The target is the nucleoid-associated protein HY844_02720 from Candidatus Berkelbacteria: MAVPNFGQMKELYALQKKAKQLQKELKDMEIEAVSTGGEVTVVVSGEMKMVSVDINPEYLNTENKTKLENAIKDAVGQAMGRAQTESATRMQPLLKDMNLPGM

The starting antibody Fv, numbered sequentially along its heavy (H:) and light (L:) chains: VH: QVQLVQSGAEVKKPGSSVKVSCKASGGIFSYYEFSWVRQAPGQGLEYLGYIDIRDGTTRYNQKFKGRVTITADKSTSTAYMELSSLRSEDTAVYYCARSDGAYLISSYLLYWGQGTMVTVSS VL: DVVMTQSPLSLPVTLGQPASISCRSSQSSVSSDGPRNLYWFQQRPGQSPRRLIYKASKRSSGVPDRFSGSGSGTDFTLKISRVEAEDVGVYYCMQRRHGLPTFGQGTKLEIK

The predicted pose of the binder on its target:
């Protein structure tokens, strides 16, 4: 079994450091989406965690229950999709470094 | 270095149109959102609308009743705002502003162009 | 639409003294996440606007720490702990809720 040499360990440490920095950036990203009708605004992180939900009070009543439920699904769907895209864009440089070892 | 360089001042007659350009340098143009804001002499700031370059989505301030059109040309890294049916009340400095990464709160309206004076007079 | 009302509209300040600018959103559009949607801009004479504060209290890069923002609900405040000559200009609050932003009327800060 071959022992990793010093150069390989330095490269693994550098990659780990870049991955931790990316994770911090994704956690600190805030991606906003508004439902098509304007009823709900959500914010998610680059890690796709919910950060906030803002409901226009005009719709906080029993008459608007179904409309509000659909608006929440709409806004969350948009925000999650955008978070996936933003996360992928930031991850591309890291993936290139992983895919080109020793080049 | 992010730079937004706008087209030069224009003098227009009522009823005509004006198209202001905003050339962006630095970064990847297709990742940005460009907003347009105007300021009449001695007055405050008024938001006109935006374009998200990634998917072409636009949204406009309804006060202008469809007189504003915002477009972009990826090949020249330039955003445009066109205002039609000009009136004297449209005399203002028009600014473009850039947000890095669509829908990112921390970059919203962070970078601004130098402004373009549009004067509407007979 | 959300209306943003600033007070005062004119603010003469002695050099080195503190300044405070209030911004109030209309009550019909109050958001439970109001601070997230609140921004402050500075416009020095003859210059483009510059973003000072986002999320009600976060300073943009390069903004001196003598500038601070606070507030919640419908009421927000921008403070300058010690006014310097370079702070002369007009200050705007802006909210971004459910799409397009709206600006306050502006507060003109002058050295007396």
């Amino acid at each position: 079994m071959a022992v990793p040499n010093f150069g390989q360990m330095k490269e693994l440490y550098a990659l780990q450091k870049k991955a931790k920095q990316l994770q911090k950036e994704l956690k600190d990203m805030e991606i906003e989406a508004v439902s098509t009708g304007g009823e709900v605004t959500v914010v998610v992180s680059g890690e796709m965690k919910m950060v906030s939900v803002d409901i226009n009070p005009e719709y906080l009543n029993t008459e608007n229950k179904t409309k509000l439920e659909n608006a929440i699904k709409d806004a969350v769907g948009q925000a999650m999709g955008r978070a996936q895209t933003e996360s992928a864009t930031r991850m591309q440089p890291l993936l290139k470094d992983m895919n080109l070892p020793g080049m | 270095q992010v730079q937004l360089v706008q087209s030069g001042a224009e003098v227009k007659k009522p009823g005509s149109s004006v198209k202001v350009s905003c050339k962006a340098s630095g970064g990847i143009f297709s990742y940005y959102e460009f907003s347009w804001v105007r300021q009449a002499p001695g007055q405050g700031l008024e938001y006109l609308g935006y374009i998200d370059i990634r998917d072409g989505t636009t949204r406009y301030n309804q006060k202008f009743k469809g007189r504003v059109t915002i477009t972009a040309d990826k090949s020249t890294s330039t955003a445009y705002m066109e205002l039609s049916s000009l009136r004297s009340e449209d005399t203002a400095v028009y600014y473009c502003a850039r947000s890095d990464g669509a829908y990112l709160i921390s970059s919203y309206l962070l970078y601004w162009g130098q402004g373009t004076m549009v004067t509407v007079s007979s | 639409d959300v209306v943003m009302t600033q007070s005062p509209l004119s603010l003469p300040v002695t050099l080195g003294q503190p300044a405070s600018i209030s911004c109030r959103s209309s009550q019909s559009s109050v958001s439970s996440d109001g601070p997230r949607n609140l921004y402050w801009f500075q416009q020095r004479p003859g210059q483009s606007p510059r973003r000072l504060i986002y999320k009600a209290s976060k300073r943009s890069s390069g903004v001196p720490d003598r500038f601070s923002g606070s507030g919640s609900g419908t009421d927000f405040t921008l403070k300058i702990s010690r006014v310097e000559a370079e702070d002369v200009g007009v200050y705007y609050c802006m909210q971004r809720r459910h799409g397009l932003p709206t600006f306050g009327q502006g507060t003109k800060l002058e050295i007396k």

Every structure here is a computed model, and every binding outcome is a prediction rather than a measurement.

In the starting design, the first parent, L:Arg96 of CDR-L3 forms a salt bridge with target Glu32. Is predicted binding worse or better with L:Arg96→Glu?

Result: Worse, so the parent stays. The candidate cannot be placed reliably on the target. Putting a negative charge opposite Glu32 probably turns attraction into repulsion.

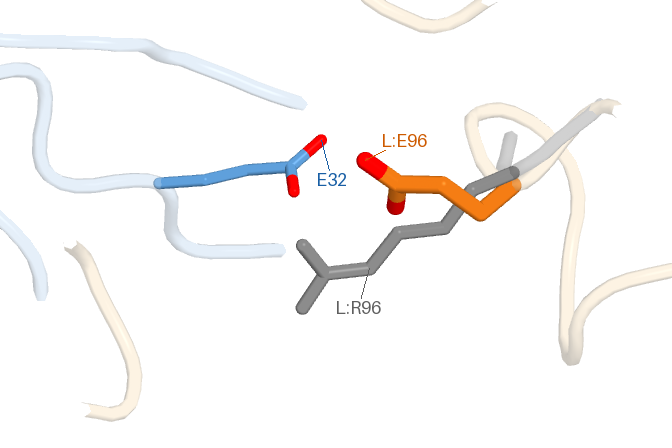
L:Arg96→Glu laid onto the parent's pose near target Glu32, with the old side chain gray, the new one orange and the target blue. In every panel, a dashed line is a polar contact in that particular model; the text counts only contacts that most of the models share.

L:Ser31, in CDR-L1, only grazes target Asp54. Relative to the parent, would L:Ser31→Lys be expected to raise or lower binding?

Result: Lower it, most likely. The lysine finds no lasting partner, and hydrogen bonds from L:Asp33 to target Ser52 and from L:His98 to target Asp54 disappear. The longer side chain may unsettle its neighbors.

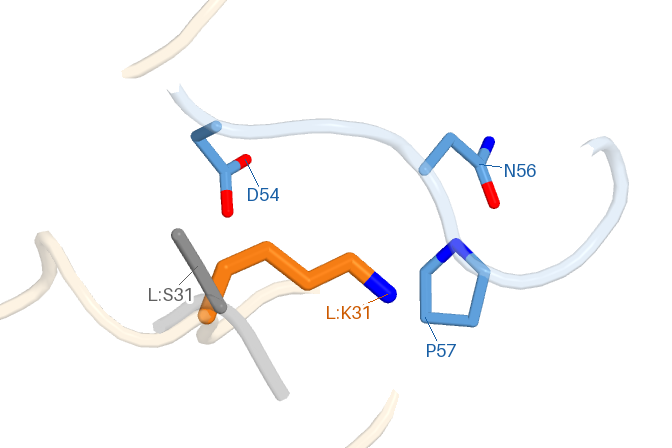
L:Ser31→Lys with target Asp54, Asn56 and Pro57.

Does L:Arg96→Val, which replaces the arginine paired with target Glu32, improve complementarity at the interface?

Result: No, predicted binding worsens, and no dependable pose emerges. Valine is short and nonpolar, so the missing salt bridge appears costly even without added repulsion.

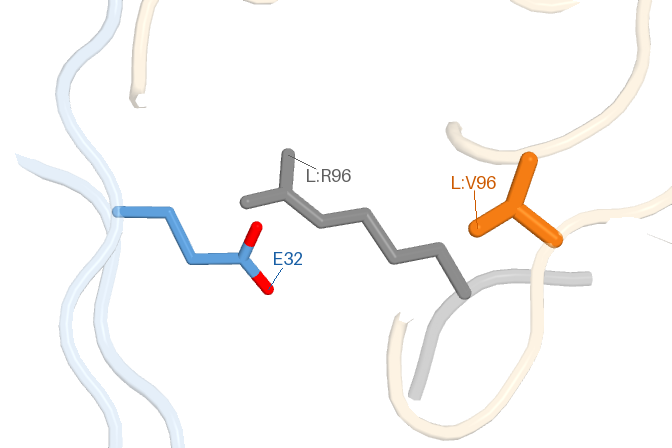
L:Arg96→Val with target Glu32.

H:Tyr31, in CDR-H1, rests against target Thr89. Does H:Tyr31→Leu damage the interface?

Result: No, binding is predicted to hold, and the parent is kept. Leucine makes no persistent contact, which suggests that the tyrosine's packing contributes little.

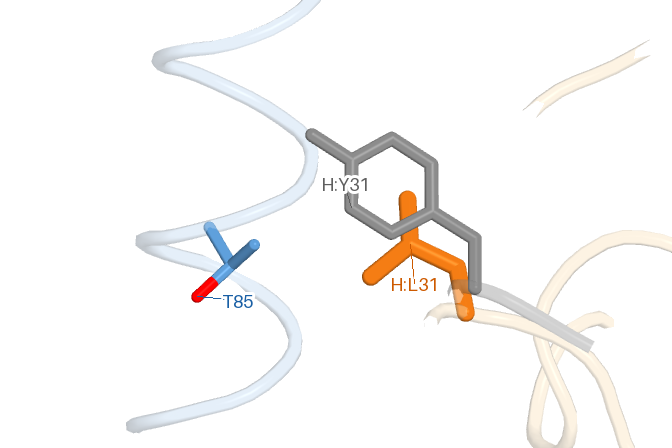
H:Tyr31→Leu near target Thr85, with the parent laid onto the candidate's pose.

What does L:Arg96→Tyr do to binding, given the arginine's salt bridge to target Glu32?

Result: It impairs predicted binding and leaves the pose uncertain. Tyrosine offers bulk and a hydroxyl group, but apparently neither stands in for the positively charged arginine.

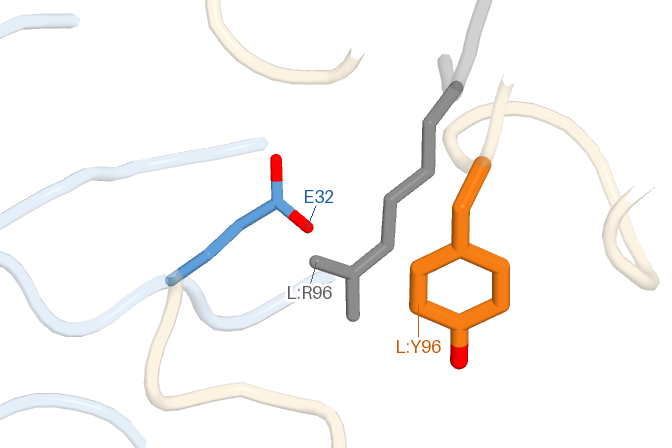
L:Arg96→Tyr with target Glu32.

In CDR-L1, L:Asp33 hydrogen-bonds to target Ser52, L:Arg36 pairs with target Glu30, and L:Asn37 brushes target Glu32. In CDR-L3, L:Arg97 forms a salt bridge with target Asp54. Is predicted binding worse or better with L:Asp33→Arg/L:Arg36→Tyr/L:Asn37→Gln/L:Arg97→Lys?

Result: Worse, and the starting design remains the parent. The pose is too uncertain to read new contacts. Disturbing both salt bridges is a plausible cause, but no substitution can be singled out.

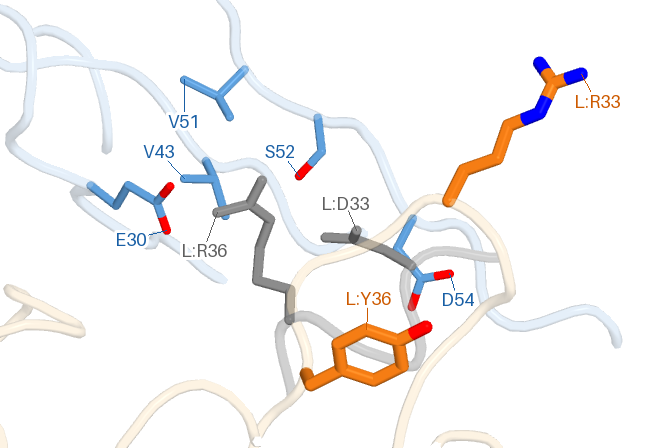
L:Asp33→Arg/L:Arg36→Tyr with target Glu30, Val43, Val51, Ser52 and Asp54.

L:His98, in CDR-L3, hydrogen-bonds to target Asp54. Would L:His98→Phe be expected to raise or lower binding relative to the parent?

Result: Raise it, most likely, and this candidate becomes the parent. The phenyl ring lies against target Thr41, Asp54, Ile55, Asn56 and Pro57. L:Ser31 now packs against target Asp54 and L:Arg97 gains a backbone hydrogen bond to target Thr41, while L:Asp33 loses its hydrogen bond to target Ser52 and L:Lys55 its packing against target Glu30. Broad aromatic contact seems to suit this patch better than histidine's polar bond.

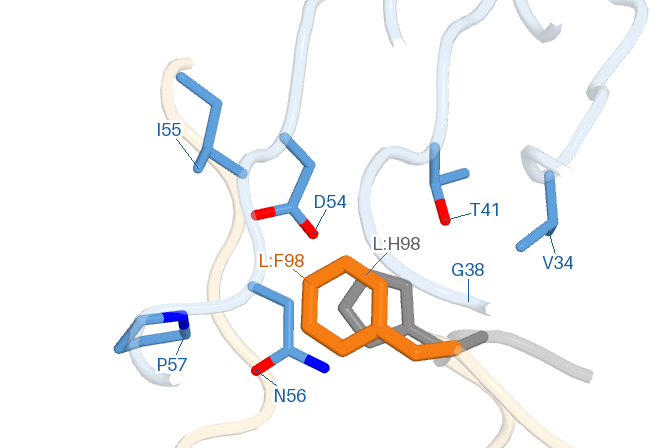
L:His98→Phe with target residues including Thr41, Asp54, Ile55, Asn56 and Pro57.

In this parent, H:Ile28 grazes target Thr89 and H:Arg54, in CDR-H2, leans on target Thr85. L:Arg97 and L:Phe98 hold the patch around target Thr41 and Asp54. Does H:Ile28→Met/H:Arg54→Gln/L:Arg97→Phe/L:Phe98→Thr improve complementarity?

Result: No, predicted binding worsens greatly, and the model settles on no trustworthy pose. Removing both a salt bridge and the ring at L:98 could explain this, although the heavy-chain substitutions may contribute.

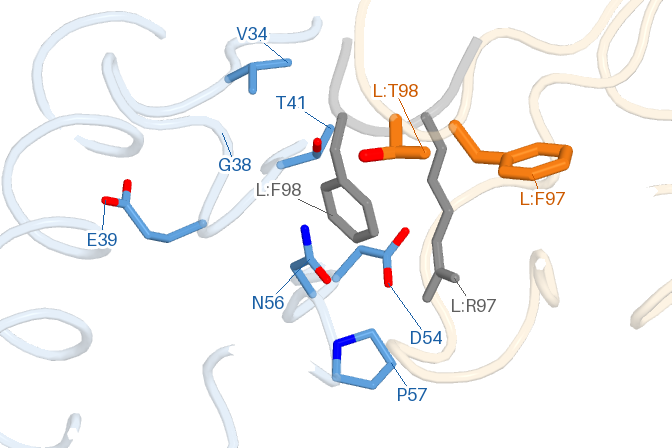
L:Arg97→Phe/L:Phe98→Thr laid onto the parent's pose, with target residues including Thr41, Asp54 and Asn56.

H:Tyr31 contacts target Thr85 and Thr89. H:Ile105, in CDR-H3, bonds backbone to backbone with target Glu30 and packs against Glu30, Glu32 and Val43. L:Arg36 and L:Arg97 pair with target Glu30 and Asp54, respectively. Does H:Tyr31→Ile/H:Ile105→Asn/L:Arg36→Lys/L:Arg97→Gly damage the interface?

Result: Yes, binding is predicted to suffer badly. H:Asn105 keeps a backbone hydrogen bond to target Glu30, but H:Ile31 makes only glancing contact, and L:Lys36 and L:Gly97 hold nothing steadily. H:Tyr103 also loses its backbone bond to target Glu32. A new salt bridge from H:Asp100 to target Arg90 apparently cannot offset these losses.

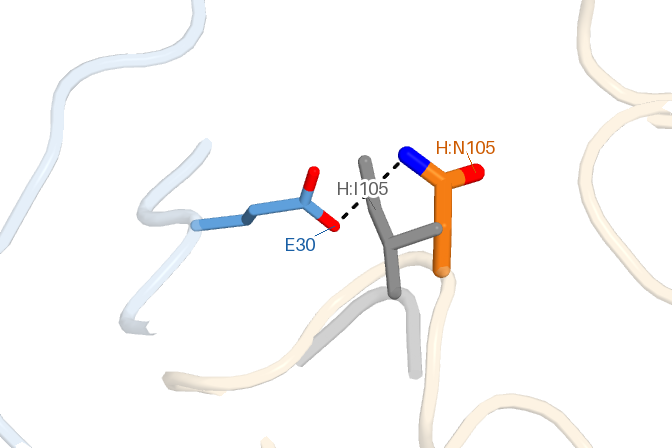
H:Ile105→Asn near target Glu30, with the parent laid onto the candidate's pose.

L:Arg96 still pairs with target Glu32. What does L:Arg96→Met do to binding?

Result: It impairs predicted binding. Methionine only skims Glu32, and L:Arg97 loses its backbone bond to target Thr41, though L:Arg36 gains a hydrogen bond to target Ser52. A long, flexible, neutral side chain falls short just as glutamate, valine and tyrosine do, which points to charge as the missing ingredient.

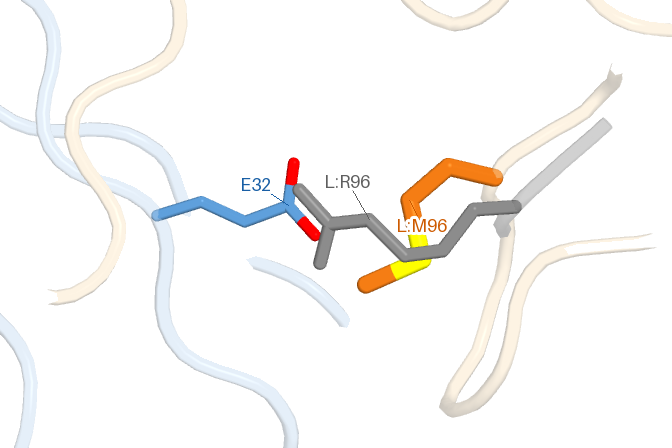
L:Arg96→Met with target Glu32.

H:Tyr31 lies against target Thr85 and Thr89, and H:Ile105 against target Glu30, Glu32 and Val43. L:Ser32 hydrogen-bonds to the backbone of target Val53, and L:Asp33 touches target Ser52. Is predicted binding worse or better with H:Tyr31→Ser/H:Ile105→His/L:Ser32→Trp/L:Asp33→Tyr?

Result: Better, and all four substitutions pass into the new parent. H:Ser31 hydrogen-bonds to target Glu86, and both H:His105 and L:Tyr33 to target Glu32. On the target's strands, L:Trp32 covers Val43, Val51 and Ser52, while L:Tyr33 covers Thr41, Val43 and Asp54.

The pose also shifts. In CDR-H2, H:Asp52 gains packing and H:Asp55 a salt bridge with Arg82 on the target's helix, while H:Tyr103 gives up its contacts with target Glu32 and Arg82. The gain may come from the new side chains, the shift or both, so the credit belongs to the set.

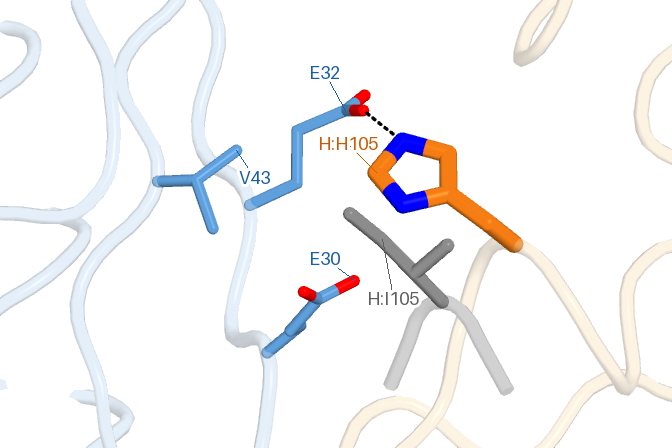
H:Ile105→His with target Glu30, Glu32 and Val43.

H:Ser31 now bonds to target Glu86 and L:Tyr33 to target Glu32. Target Asp54 is brushed by L:Ser31 and paired with L:Arg97. Would H:Ser31→Trp/L:Ser31→Leu/L:Tyr33→Met/L:Arg97→Lys be expected to raise or lower binding?

Result: Lower it sharply, by prediction. The pose moves, with H:Trp31 against target Thr89 and Arg90. L:Leu31 and L:Met33 lack stable contacts, and L:Lys97 scarcely reaches target Asp54. Losing that salt bridge, along with CDR-H2 packing against target Arg82 and Thr85, probably outweighs new bridges to target Arg90 and Glu30.

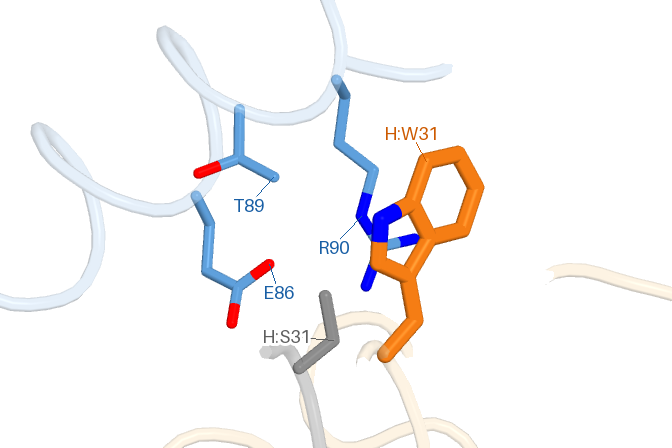
H:Ser31→Trp with target Glu86, Thr89 and Arg90.

H:Asp100, in CDR-H3, sits near the like charge of target Glu86. L:Trp32 and L:Tyr33 cover the strands around target Val43, and L:Asn37 has no regular partner. Does H:Asp100→Asn/L:Trp32→Ser/L:Tyr33→Asn/L:Asn37→Lys improve complementarity?

Result: No, predicted binding is about unchanged, and the parent stays. The aromatic packing goes, as do contacts from H:Arg59 to target Val34. In exchange, L:Lys37 forms a salt bridge with target Glu32, and H:Leu104, H:His105 and L:Lys55 engage target Glu30. These gains, plus relief of the repulsion at H:100, may balance the losses.

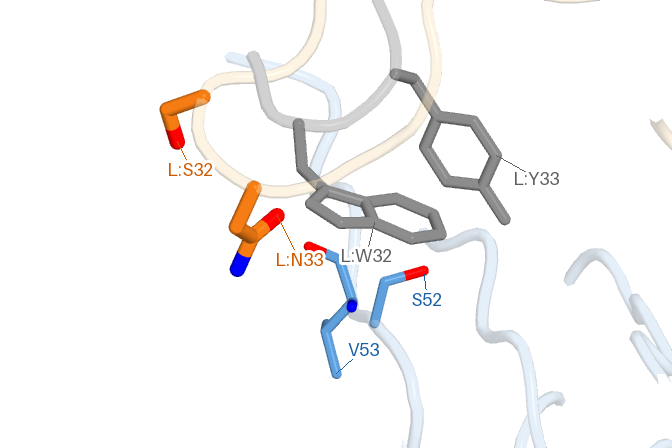
L:Trp32→Ser/L:Tyr33→Asn near target Ser52 and Val53, with the parent laid onto the candidate's pose.

H:Arg54 lies along target Arg82, Thr85 and Glu86, forming a salt bridge with Glu86, which H:Ser31 also contacts. H:His105 and L:Tyr33 hydrogen-bond to target Glu32. Does H:Ser31→Asp/H:Arg54→Leu/H:His105→Ile/L:Tyr33→Asn damage the interface?

Result: Yes, binding is expected to suffer severely. H:Ile105 recovers its earlier contacts, but the other new residues only graze the target. Target Arg82 loses its packing with H:Asp52 and its salt bridge with H:Asp55, so a loosened hold on the helix is a likely cause.

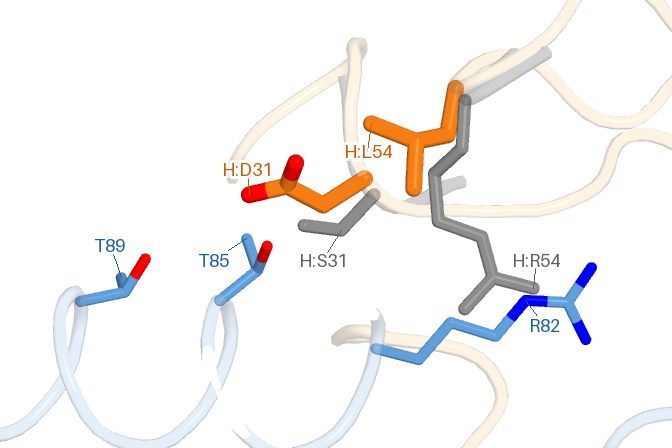
H:Ser31→Asp/H:Arg54→Leu near target Arg82, Thr85 and Thr89, with the parent laid onto the candidate's pose.

H:Asp55 pairs with target Arg82, H:Leu104 and L:Tyr33 contact target Glu32, and L:Ser31 skims target Asp54. What does H:Asp55→Lys/H:Leu104→Tyr/L:Ser31→Asn/L:Tyr33→Met do to binding?

Result: It greatly impairs predicted binding. H:Tyr104 keeps the packing and adds a backbone bond to target Glu30, but the other new residues make little or no contact. Despite fresh contacts elsewhere on the helix, H:Asp52 stops packing against target Arg82 and H:Arg59 leaves target Val34. Placing a positive charge beside Arg82 plausibly contributes.

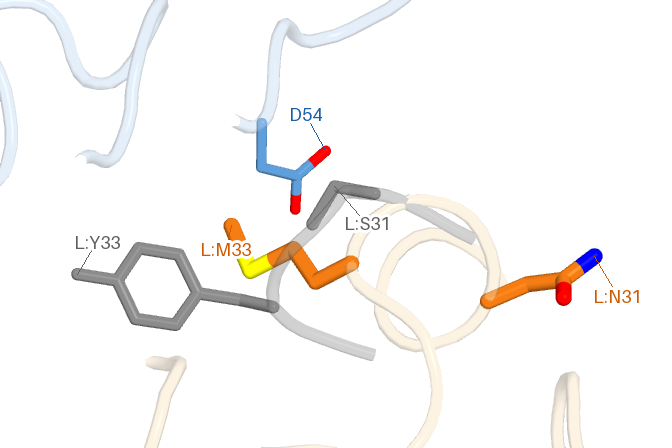
L:Ser31→Asn/L:Tyr33→Met near target Asp54, with the parent laid onto the candidate's pose.

H:Asp52 pairs with target Arg82, and L:Arg36 lightly touches target Glu30. L:Arg97 pairs with target Asp54, while L:Phe98 covers target Asp54, Ile55 and Asn56. Is predicted binding worse or better with H:Asp52→Glu/L:Arg36→Lys/L:Arg97→Asp/L:Phe98→Gln?

Result: Far worse. In a shifted pose, none of the new light-chain residues keeps steady contact. Target Arg82 is only brushed by H:Glu52 and loses its bridge to H:Asp55. Both the helix and the Asp54 patch seem to be let go, with too little compensation from new contacts at target Thr89 and Arg90.

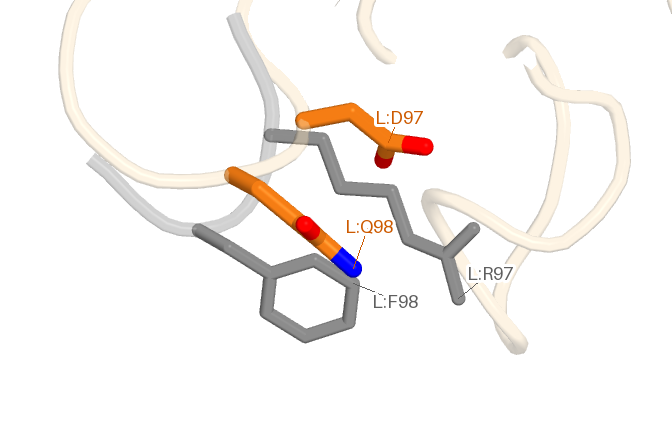
L:Arg97→Asp/L:Phe98→Gln, with the parent laid onto the candidate's pose and no target residue close enough to draw.

L:Tyr33 hydrogen-bonds to target Glu32 and rests on target Thr41, Val43 and Asp54. Would L:Tyr33→Asp be expected to raise or lower binding?

Result: Neither; predicted binding stays about the same, and the parent is kept. Aspartate makes no lasting contact, so the contacts do not explain the tie. The tyrosine appears dispensable in this setting.

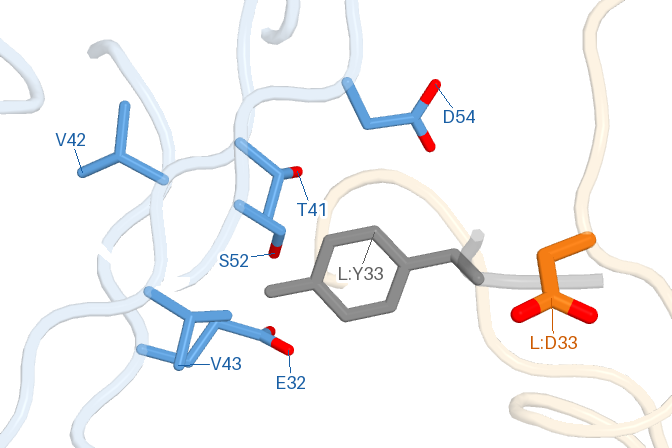
L:Tyr33→Asp with target residues including Glu32, Thr41, Val43 and Asp54.

The best design overall carries H:Tyr31→Ser/H:Ile105→His/L:Ser32→Trp/L:Asp33→Tyr/L:His98→Phe. It has a confidently modeled interface and is predicted to bind far better than the starting design.

Its sequence: VH: QVQLVQSGAEVKKPGSSVKVSCKASGGIFSSYEFSWVRQAPGQGLEYLGYIDIRDGTTRYNQKFKGRVTITADKSTSTAYMELSSLRSEDTAVYYCARSDGAYLHSSYLLYWGQGTMVTVSS VL: DVVMTQSPLSLPVTLGQPASISCRSSQSSVSWYGPRNLYWFQQRPGQSPRRLIYKASKRSSGVPDRFSGSGSGTDFTLKISRVEAEDVGVYYCMQRRFGLPTFGQGTKLEIK

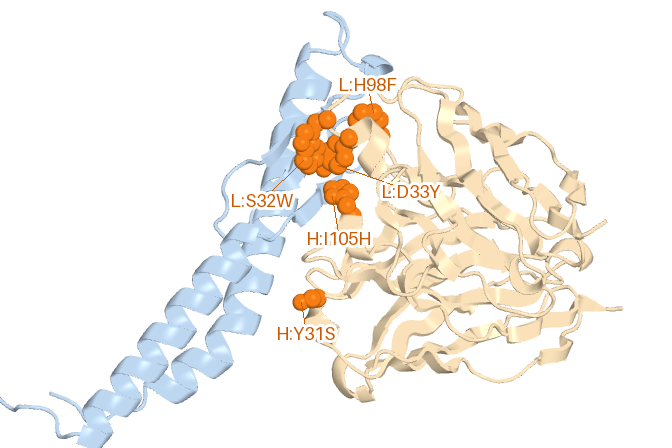
The final complex, with the target pale blue, the binder pale orange and the side chains that differ from the start as orange spheres.

The predictions speak most clearly about CDR-L3. They favor arginine at L:96, opposite target Glu32, and phenylalanine over histidine at L:98, against target Asp54, Ile55 and Asn56. Single substitutions support both choices. They also appear to favor L:Arg97 opposite target Asp54, since every candidate replacing it fares worse, even with lysine, though always alongside other substitutions.

On the target's helix, the predictions favor matched charges from CDR-H2: H:Asp52 and H:Asp55 at target Arg82, and H:Arg54 at target Glu86. This evidence also comes from combined substitutions. Hydrogen-bonding side chains at H:31 and H:105 with aromatic ones at L:32 and L:33 are favored as a set, although L:Tyr33 can go alone, and both aromatics can go when other contacts appear.

For predicted binding, avoid neutral or acidic residues at L:96, lysine at L:31, and combinations that strip the charged partners from target Asp54, Arg82 or Glu86.